# Design review: a minibinder against a cytochrome c domain-containing protein

The target was a cytochrome c domain-containing protein from Alphaproteobacteria.

Target sequence: MLAIAGSAQAQDCAPQAFAPCQACHALTPDAGTRPGPQLAGVVGRPVAGDPGFDYSPALRTARDRGDVWTRDRLDTFLSDPEAMYPGLWMGSPPIRDANLRSALLCVLERGR

Starting binder sequence: QSSLNFSKEEKVLLKAYLLLKEKGIDVDKLENMTKIVEEMYKYFKRPEVIEEMKKNGVDYTDTNGLIQKMFRVARKVAKQ

This is the structural model for those sequences.
Amino acid sequence: MLAIAGSAQAQDCAPQAFAPCQACHALTPDAGTRPGPQLAGVVGRPVAGDPGFDYSPALRTARDRGDVWTRDRLDTFLSDPEAMYPGLWMGSPPIRDANLRSALLCVLERGR
Amino acid sequence: QSSLNFSKEEKVLLKAYLLLKEKGIDVDKLENMTKIVEEMYKYFKRPEVIEEMKKNGVDYTDTNGLIQKMFRVARKVAKQ
């Protein structure tokens, strides 16, 4: 396995870290419906950009002002979702561990 | 709105939150998300819960939406 050498890239991307998120979020567009929107290709996409999903008002407002999910915006969001979008319906607690956030962002960028 | 006011929908969702609390399931722990979602799918499909939702005009067919909004009620309670 190429990652056996312990490269920094392999250590930063931990797919198992995303397992709790999969309770609400699929990483493929053809997965069945879940409490949260599917996240395939989310990096670079508009906030609240899935027309088939019923986003909370806070996220719809962010969409209307043109917010985009950059890696940096997602990192800030994961660190304290309620602070960024007060009243959002997503139940994730703040993820204050920067290493965990980096691993999650790796998964979101890679799609797996 | 005062901190003591809950809508009819929010009161239904509050009962769901209180069930999780009674079971000792902390909604603020990321590692509990799978368990929370599993318990809520079961809870909102109980016939007596569906009847309560019908009586209160809550869309009982949107289980995913109910789960999302239950987290909002949980945060509202935590700020009390």

All structures and binding effects were computed, not measured.

## Leu30Tyr, Asn64His, Phe71Met and Arg72His

Relative to the starting design, these changes made a poorer predicted binder. Originally, binder Leu30 lay against target Pro20, Pro93 and Ile95, Asn64 hydrogen-bonded to target Thr33 and the Arg34 backbone, and Phe71 and Arg72 rested on target Gly91 and Trp89, respectively. The mutant could not be placed reliably, so no single change could be blamed. The starting design remained the running best.

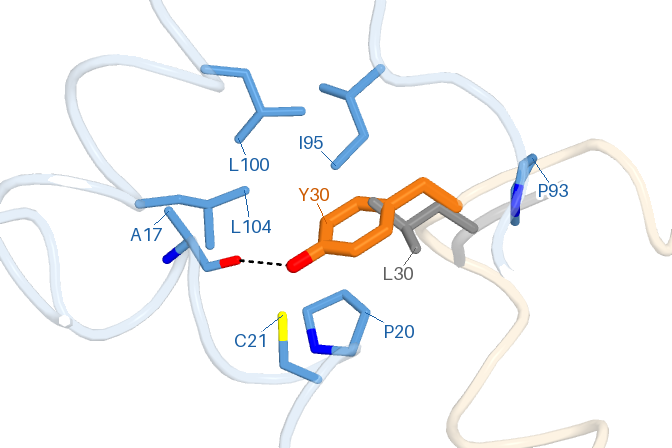
Leu30Tyr near target Pro20, Pro93 and Ile95, with the old side chain gray, the new one orange and target residues blue. Throughout, dashed lines are the polar contacts of just the one model drawn; the text follows the consensus of the predictions, so the two can differ.

## Tyr41Ile, Lys69Met and Arg75Val

This set was predicted to be detrimental to binding and was dropped. Binder Arg75 had formed a salt bridge with target Glu82 and hydrogen bonds to the target backbone at Leu88 and Met90. A valine side chain can do neither, which plausibly contributed, although no dependable complex emerged. Binder Lys69 had leaned on target Trp89, while Tyr41 had only grazed the target.

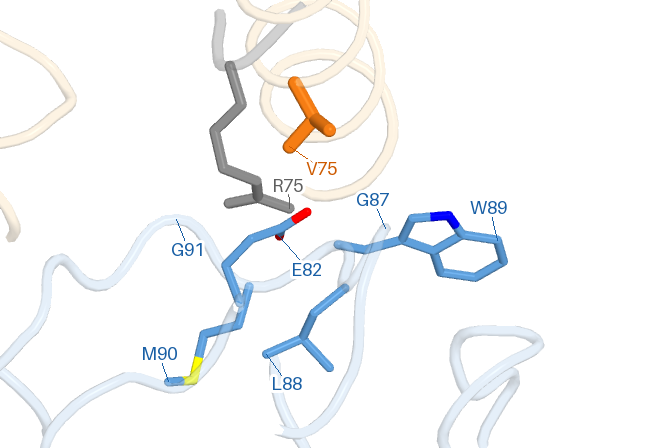
Arg75Val beside target Glu82, Leu88 and Met90.

## Val37Tyr and Phe71Ile

Predicted affinity for this pair was severely compromised, and neither change was kept. Binder Val37 had sat against target Ala23, and Phe71 against target Gly91. Such small target residues let a helix approach closely, so tyrosine may have been too bulky, while branched isoleucine may have covered the glycine less well than a flat ring. The mutant's placement was too uncertain to confirm either idea.

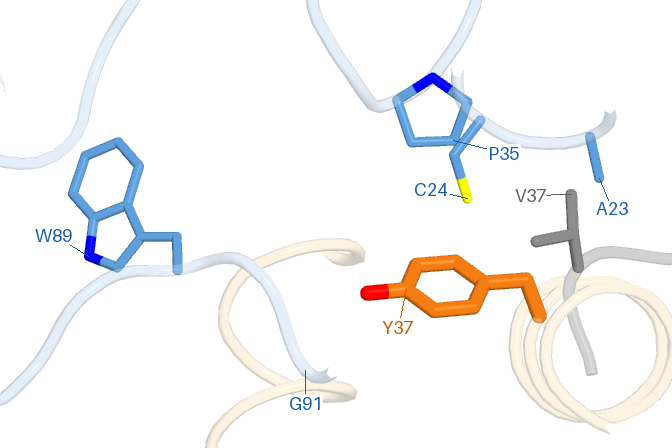
Val37Tyr near target Ala23, Cys24 and Pro35.

## Asp28Asn, Leu30Arg, Lys69Ala and Arg75Tyr

In the predictions, these changes appeared to compromise binding greatly, and they were discarded. No reliable bound arrangement was found. Arginine at binder position 30 would have brought charge to the nonpolar patch of target Pro20, Pro93 and Ile95, and tyrosine at 75 could not have kept the salt bridge to target Glu82. Binder Asp28 had only brushed target Pro93, while alanine at 69 offered target Trp89 less surface than lysine.

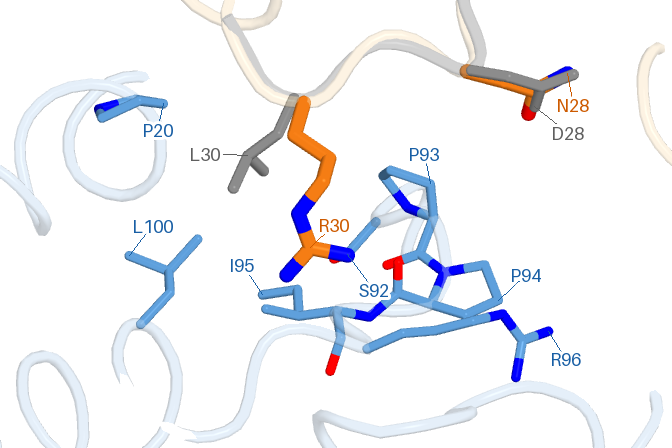
Leu30Arg and Asp28Asn near target Pro20, Pro93 and Ile95, with the mutant laid onto the earlier design's pose.

## Met33Phe, Asn64Gln and Lys69Gly

Had these changes been adopted, the target was expected to be held more weakly. Binder Met33 had touched target Pro20, Asn64 had bonded to the target's Thr33–Arg34 loop, and Lys69 had met target Trp89. Glutamine's extra carbon may have misplaced the amide, and glycine both removed a side chain and could have loosened the binder's fourth helix. Without a trustworthy model of the complex, these remained inferences.

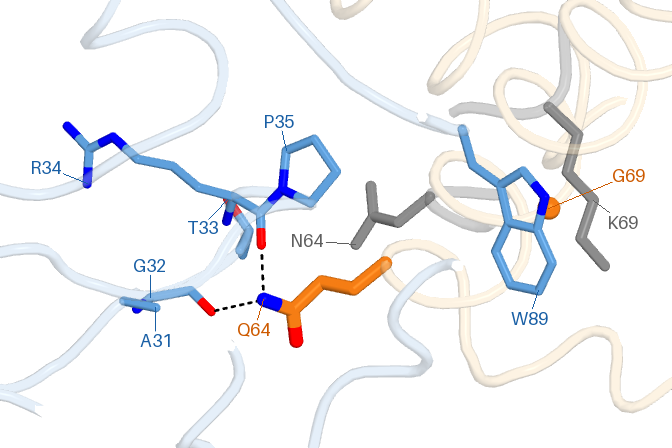
Asn64Gln and Lys69Gly with target Thr33, Arg34, Pro35 and Trp89.

## Val37Leu, Glu39Leu, Gln68Arg and Lys69Asn

Computed affinity for this mutant declined from the running best, and it was set aside. Binder Gln68 had hydrogen-bonded to the backbone of target Pro35 and lain against target Phe53 and Trp89, where a longer arginine may not have fitted. Binder Val37 and Lys69 had also touched the target, whereas Glu39 had no lasting contact. How the mutant sat was unresolved.

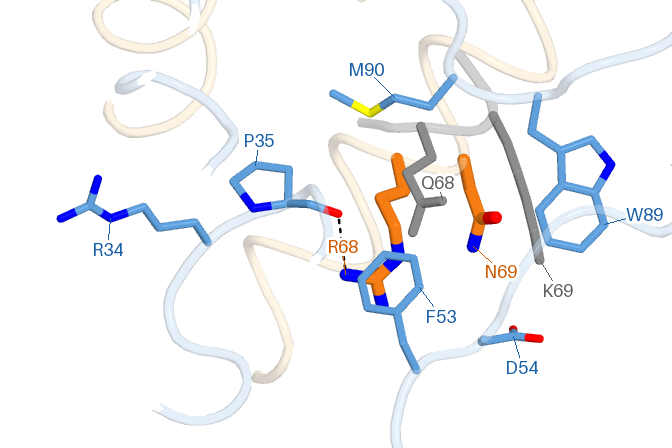
Gln68Arg and Lys69Asn near target Pro35, Phe53 and Trp89.

## Leu30Met, Tyr41Arg, Lys69Glu and Phe71Ile

Relative to the running best, these changes made a far poorer predicted binder and were rejected. They replaced the side chains facing the target's Pro20 patch, Trp89 and Gly91, along with the binder's peripheral Tyr41, and left no credible pose. Both mutants containing Phe71Ile had now fallen steeply, which suggested that the ring mattered, although neither isolated it.

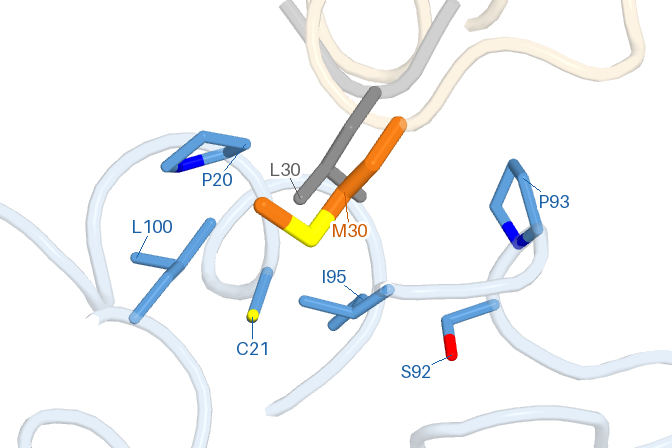
Leu30Met among target Pro20, Pro93 and Ile95.

## Leu19Tyr and Ile36Val

This pair was predicted to be roughly neutral for binding. Binder positions 19 and 36, in the first and second helices, made no sustained contact with the target before or after, which probably explained the tolerance. Neither change was carried forward.

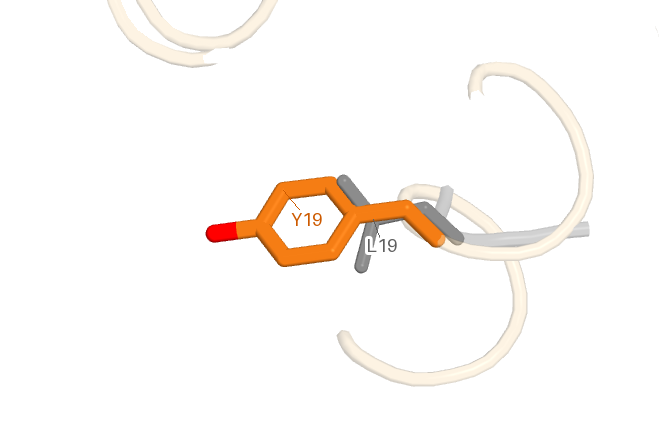
Leu19Tyr, with no target residue close enough to be drawn.

## Tyr41Leu and Arg72Phe

Predicted affinity for this mutant was essentially unaltered, so the starting design stayed. Binder Phe72 kept arginine's contact with target Trp89 and added target Gly87, suggesting that this position did not need a charge. Meanwhile, binder Leu41 gave up tyrosine's faint contacts, and Asn64 lost its hydrogen bond to the target Arg34 backbone. Gains and losses may have cancelled.

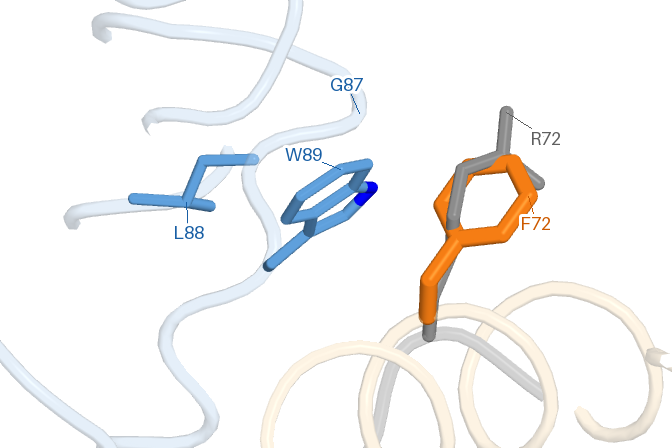
Arg72Phe beside target Gly87, Leu88 and Trp89.

## Gly65Lys and Gln68Gly

In the predictions, this pair appeared to boost binding, and the mutant became the running best. Where binder Gly65 had made no stable contact, Lys65 lay against target Trp89 and Asp54 and formed a salt bridge with the aspartate. Lysine plausibly suited the site by offering a hydrocarbon stem to the ring and a positive tip to the acid.

Binder Gly68 lost glutamine's contacts with target Pro35 and Phe53 and only skimmed Trp89, while binder Arg75 gained packing against target Glu82. Glycine may have made room for the lysine, or it may have been a cost that the lysine outweighed.

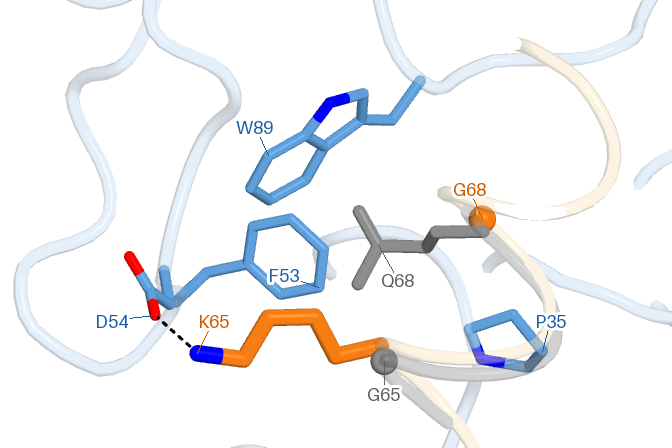
Gln68Gly and Gly65Lys with target Pro35, Phe53, Asp54 and Trp89.

## Asp28Leu, Lys29Trp, Leu30Asn and Arg72Leu

With these changes, the target was expected to be held more weakly, so they were not adopted. Binder Trp29 gained contact with target Pro20, Ser92 and Pro93, but polar Asn30 lost target Pro93 and Ile95 and scarcely reached Pro20. Binder Leu72 kept target Gly87 but lost Trp89, and Leu28 made no lasting contact. The added tryptophan apparently could not repay the packing lost elsewhere.

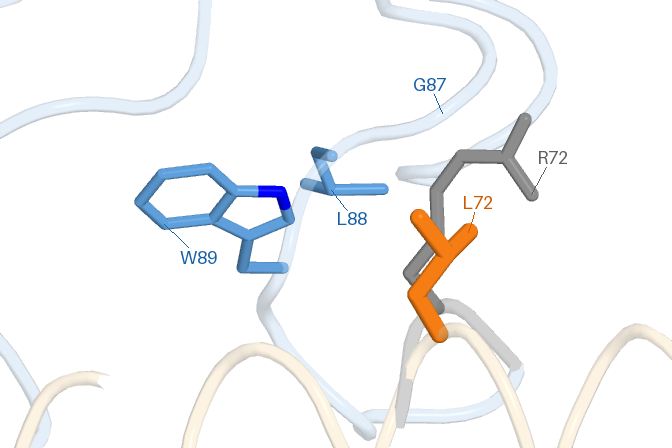
Arg72Leu next to target Gly87, Leu88 and Trp89.

## Asp28Ser, Lys42Ala and Asp62Asn

Computed affinity for this mutant improved over the running best, and all three changes were carried forward. The contacts did not explain the gain. Binder Ser28 grazed target Pro93 just as aspartate had, positions 42 and 62 stayed out of regular contact, and binder Met33 lost its packing against target Pro20.

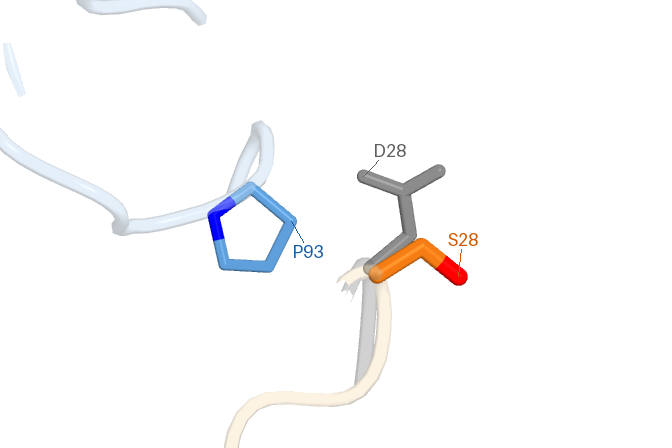
Asp28Ser near target Pro93.

## Phe6Leu, Glu38Asp, Lys76Leu and Lys79Arg

Relative to the running best, these changes made a better predicted binder, and all were kept. Binder Lys79, paired with target Glu82 in the starting design, had by now only a glancing contact with it. Arg79 restored the salt bridge, perhaps through its longer reach and broader charged group. The other changed positions had no persistent target contact, making Lys79Arg the likeliest contributor, though it was not tested alone.

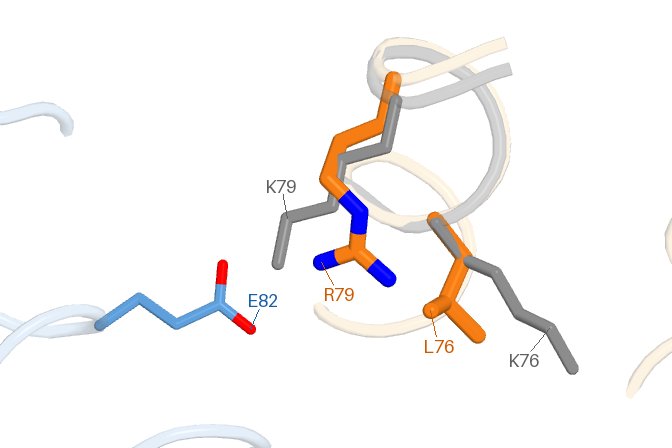
Lys79Arg and Lys76Leu with target Glu82.

## Ile67Thr, Phe71Gln and Arg79Lys

This set was predicted to be strongly detrimental to binding and was dropped. The binder shifted: Thr67 lost isoleucine's packing against target Pro35, Lys79 no longer engaged target Glu82, and Arg75 lost its hydrogen bonds to the target backbone at Leu88 and Met90. Binder Gln71 gained a hydrogen bond to the target Gly91 backbone, and Arg72 a salt bridge to target Glu82. These new polar contacts did not compensate, possibly because the nonpolar side chains had held the helix in register.

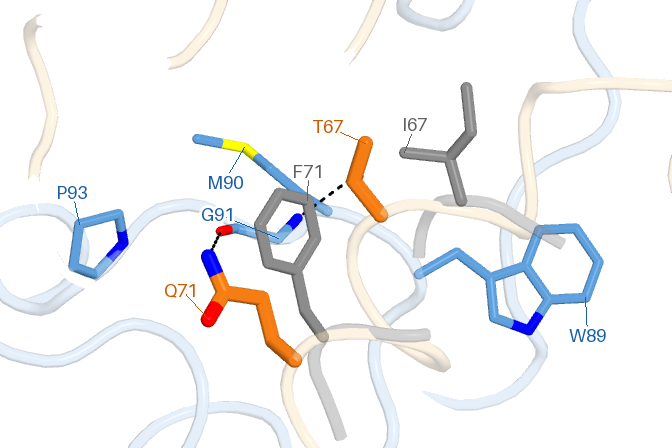
Phe71Gln and Ile67Thr near target Trp89, Met90 and Gly91, with the earlier binder laid onto the mutant's pose.

## Thr34Leu, Lys65Arg and Ile67Gly

Predicted affinity for this mutant was badly compromised, and the running best stood. Glycine at binder position 67 removed the side chain that had met target Pro35 and may have destabilized the helix. Binder Arg65 kept the charge that had paired with target Asp54, though not necessarily the fit, and binder Thr34 had hardly touched target Ala23. The complex could not be modelled with confidence, leaving the cause open.

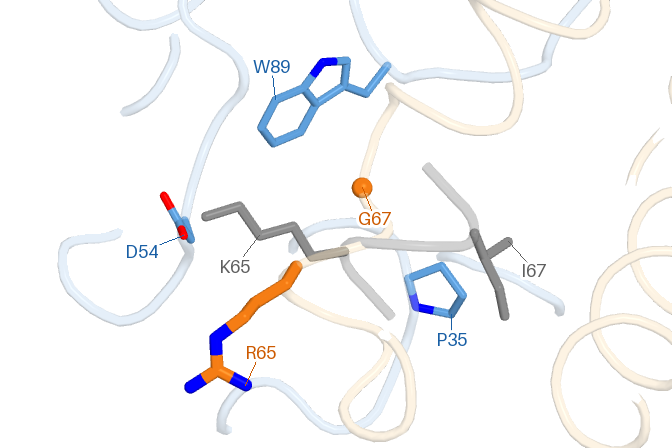
Lys65Arg and Ile67Gly near target Pro35, Asp54 and Trp89, with the mutant laid onto the earlier design's pose.

## Ser28Gly, Asn64Glu, Arg75Met and Arg79Glu

In the predictions, these changes appeared to weaken binding sharply, and none was kept. Binder Met75 still touched target Glu82 but lost arginine's salt bridge and backbone hydrogen bonds, while Glu79 put a negative charge beside that same acid, probably repelling it. Binder Glu64 stayed against the target loop but lost the bonds to its Gly32 and Arg34 backbone, perhaps because a carboxylate cannot donate hydrogen bonds. Binder Gly28 remained marginal.

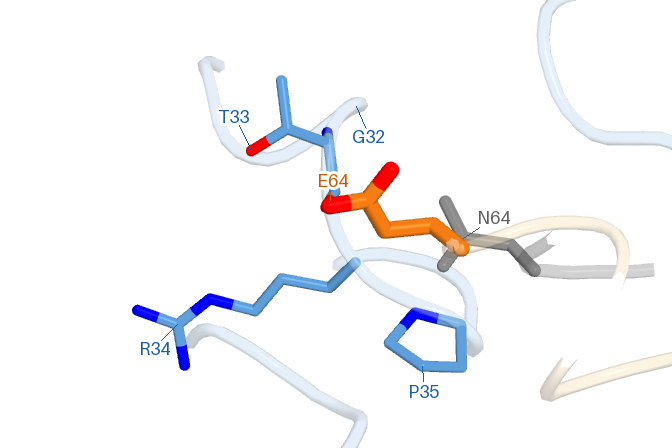
Asn64Glu beside target Gly32, Thr33, Arg34 and Pro35.

## The final design

The overall best combined Phe6Leu, Asp28Ser, Glu38Asp, Lys42Ala, Asp62Asn, Gly65Lys, Gln68Gly, Lys76Leu and Lys79Arg. It was predicted to bind far better than the starting design, and its interface was modelled with confidence.

Final binder sequence: QSSLNLSKEEKVLLKAYLLLKEKGIDVSKLENMTKIVDEMYAYFKRPEVIEEMKKNGVDYTNTNKLIGKMFRVARLVARQ

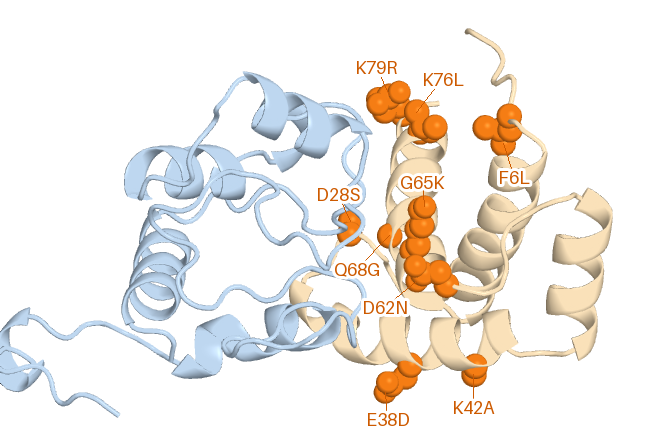
The final complex, with the target pale blue, the binder pale orange and side chains that differ from the start as orange spheres.

## What the predictions favored

The predictions favored a binder whose fourth helix followed the target's Gly87–Gly91 loop and offered positive charges to the nearby acids. Binder Lys65 paired with target Asp54, and Arg75 and Arg79 with target Glu82, with Arg75 also bonding to the loop's backbone. Binder Lys65, Lys69 and Arg72 laid long side chains against target Trp89. Phenylalanine appeared tolerable at 72, and glycine at 68 accompanied the gain with Lys65.

Elsewhere, the favored designs kept a short amide, binder Asn64, at the backbone of target Gly32 and Arg34. They also kept nonpolar packing: binder Leu30 on target Pro20, Pro93 and Ile95, Val37 on target Ala23 and Pro35, Ile67 on target Pro35, and Phe71 on target Gly91.

Every mutant carried several changes, so these preferences were inferred. With that caution, the predictions argued against enlarging binder Val37, putting polar residues at 30, 67 or 71, replacing Asn64, Lys69, Phe71 or Arg75, and placing an acid beside target Glu82.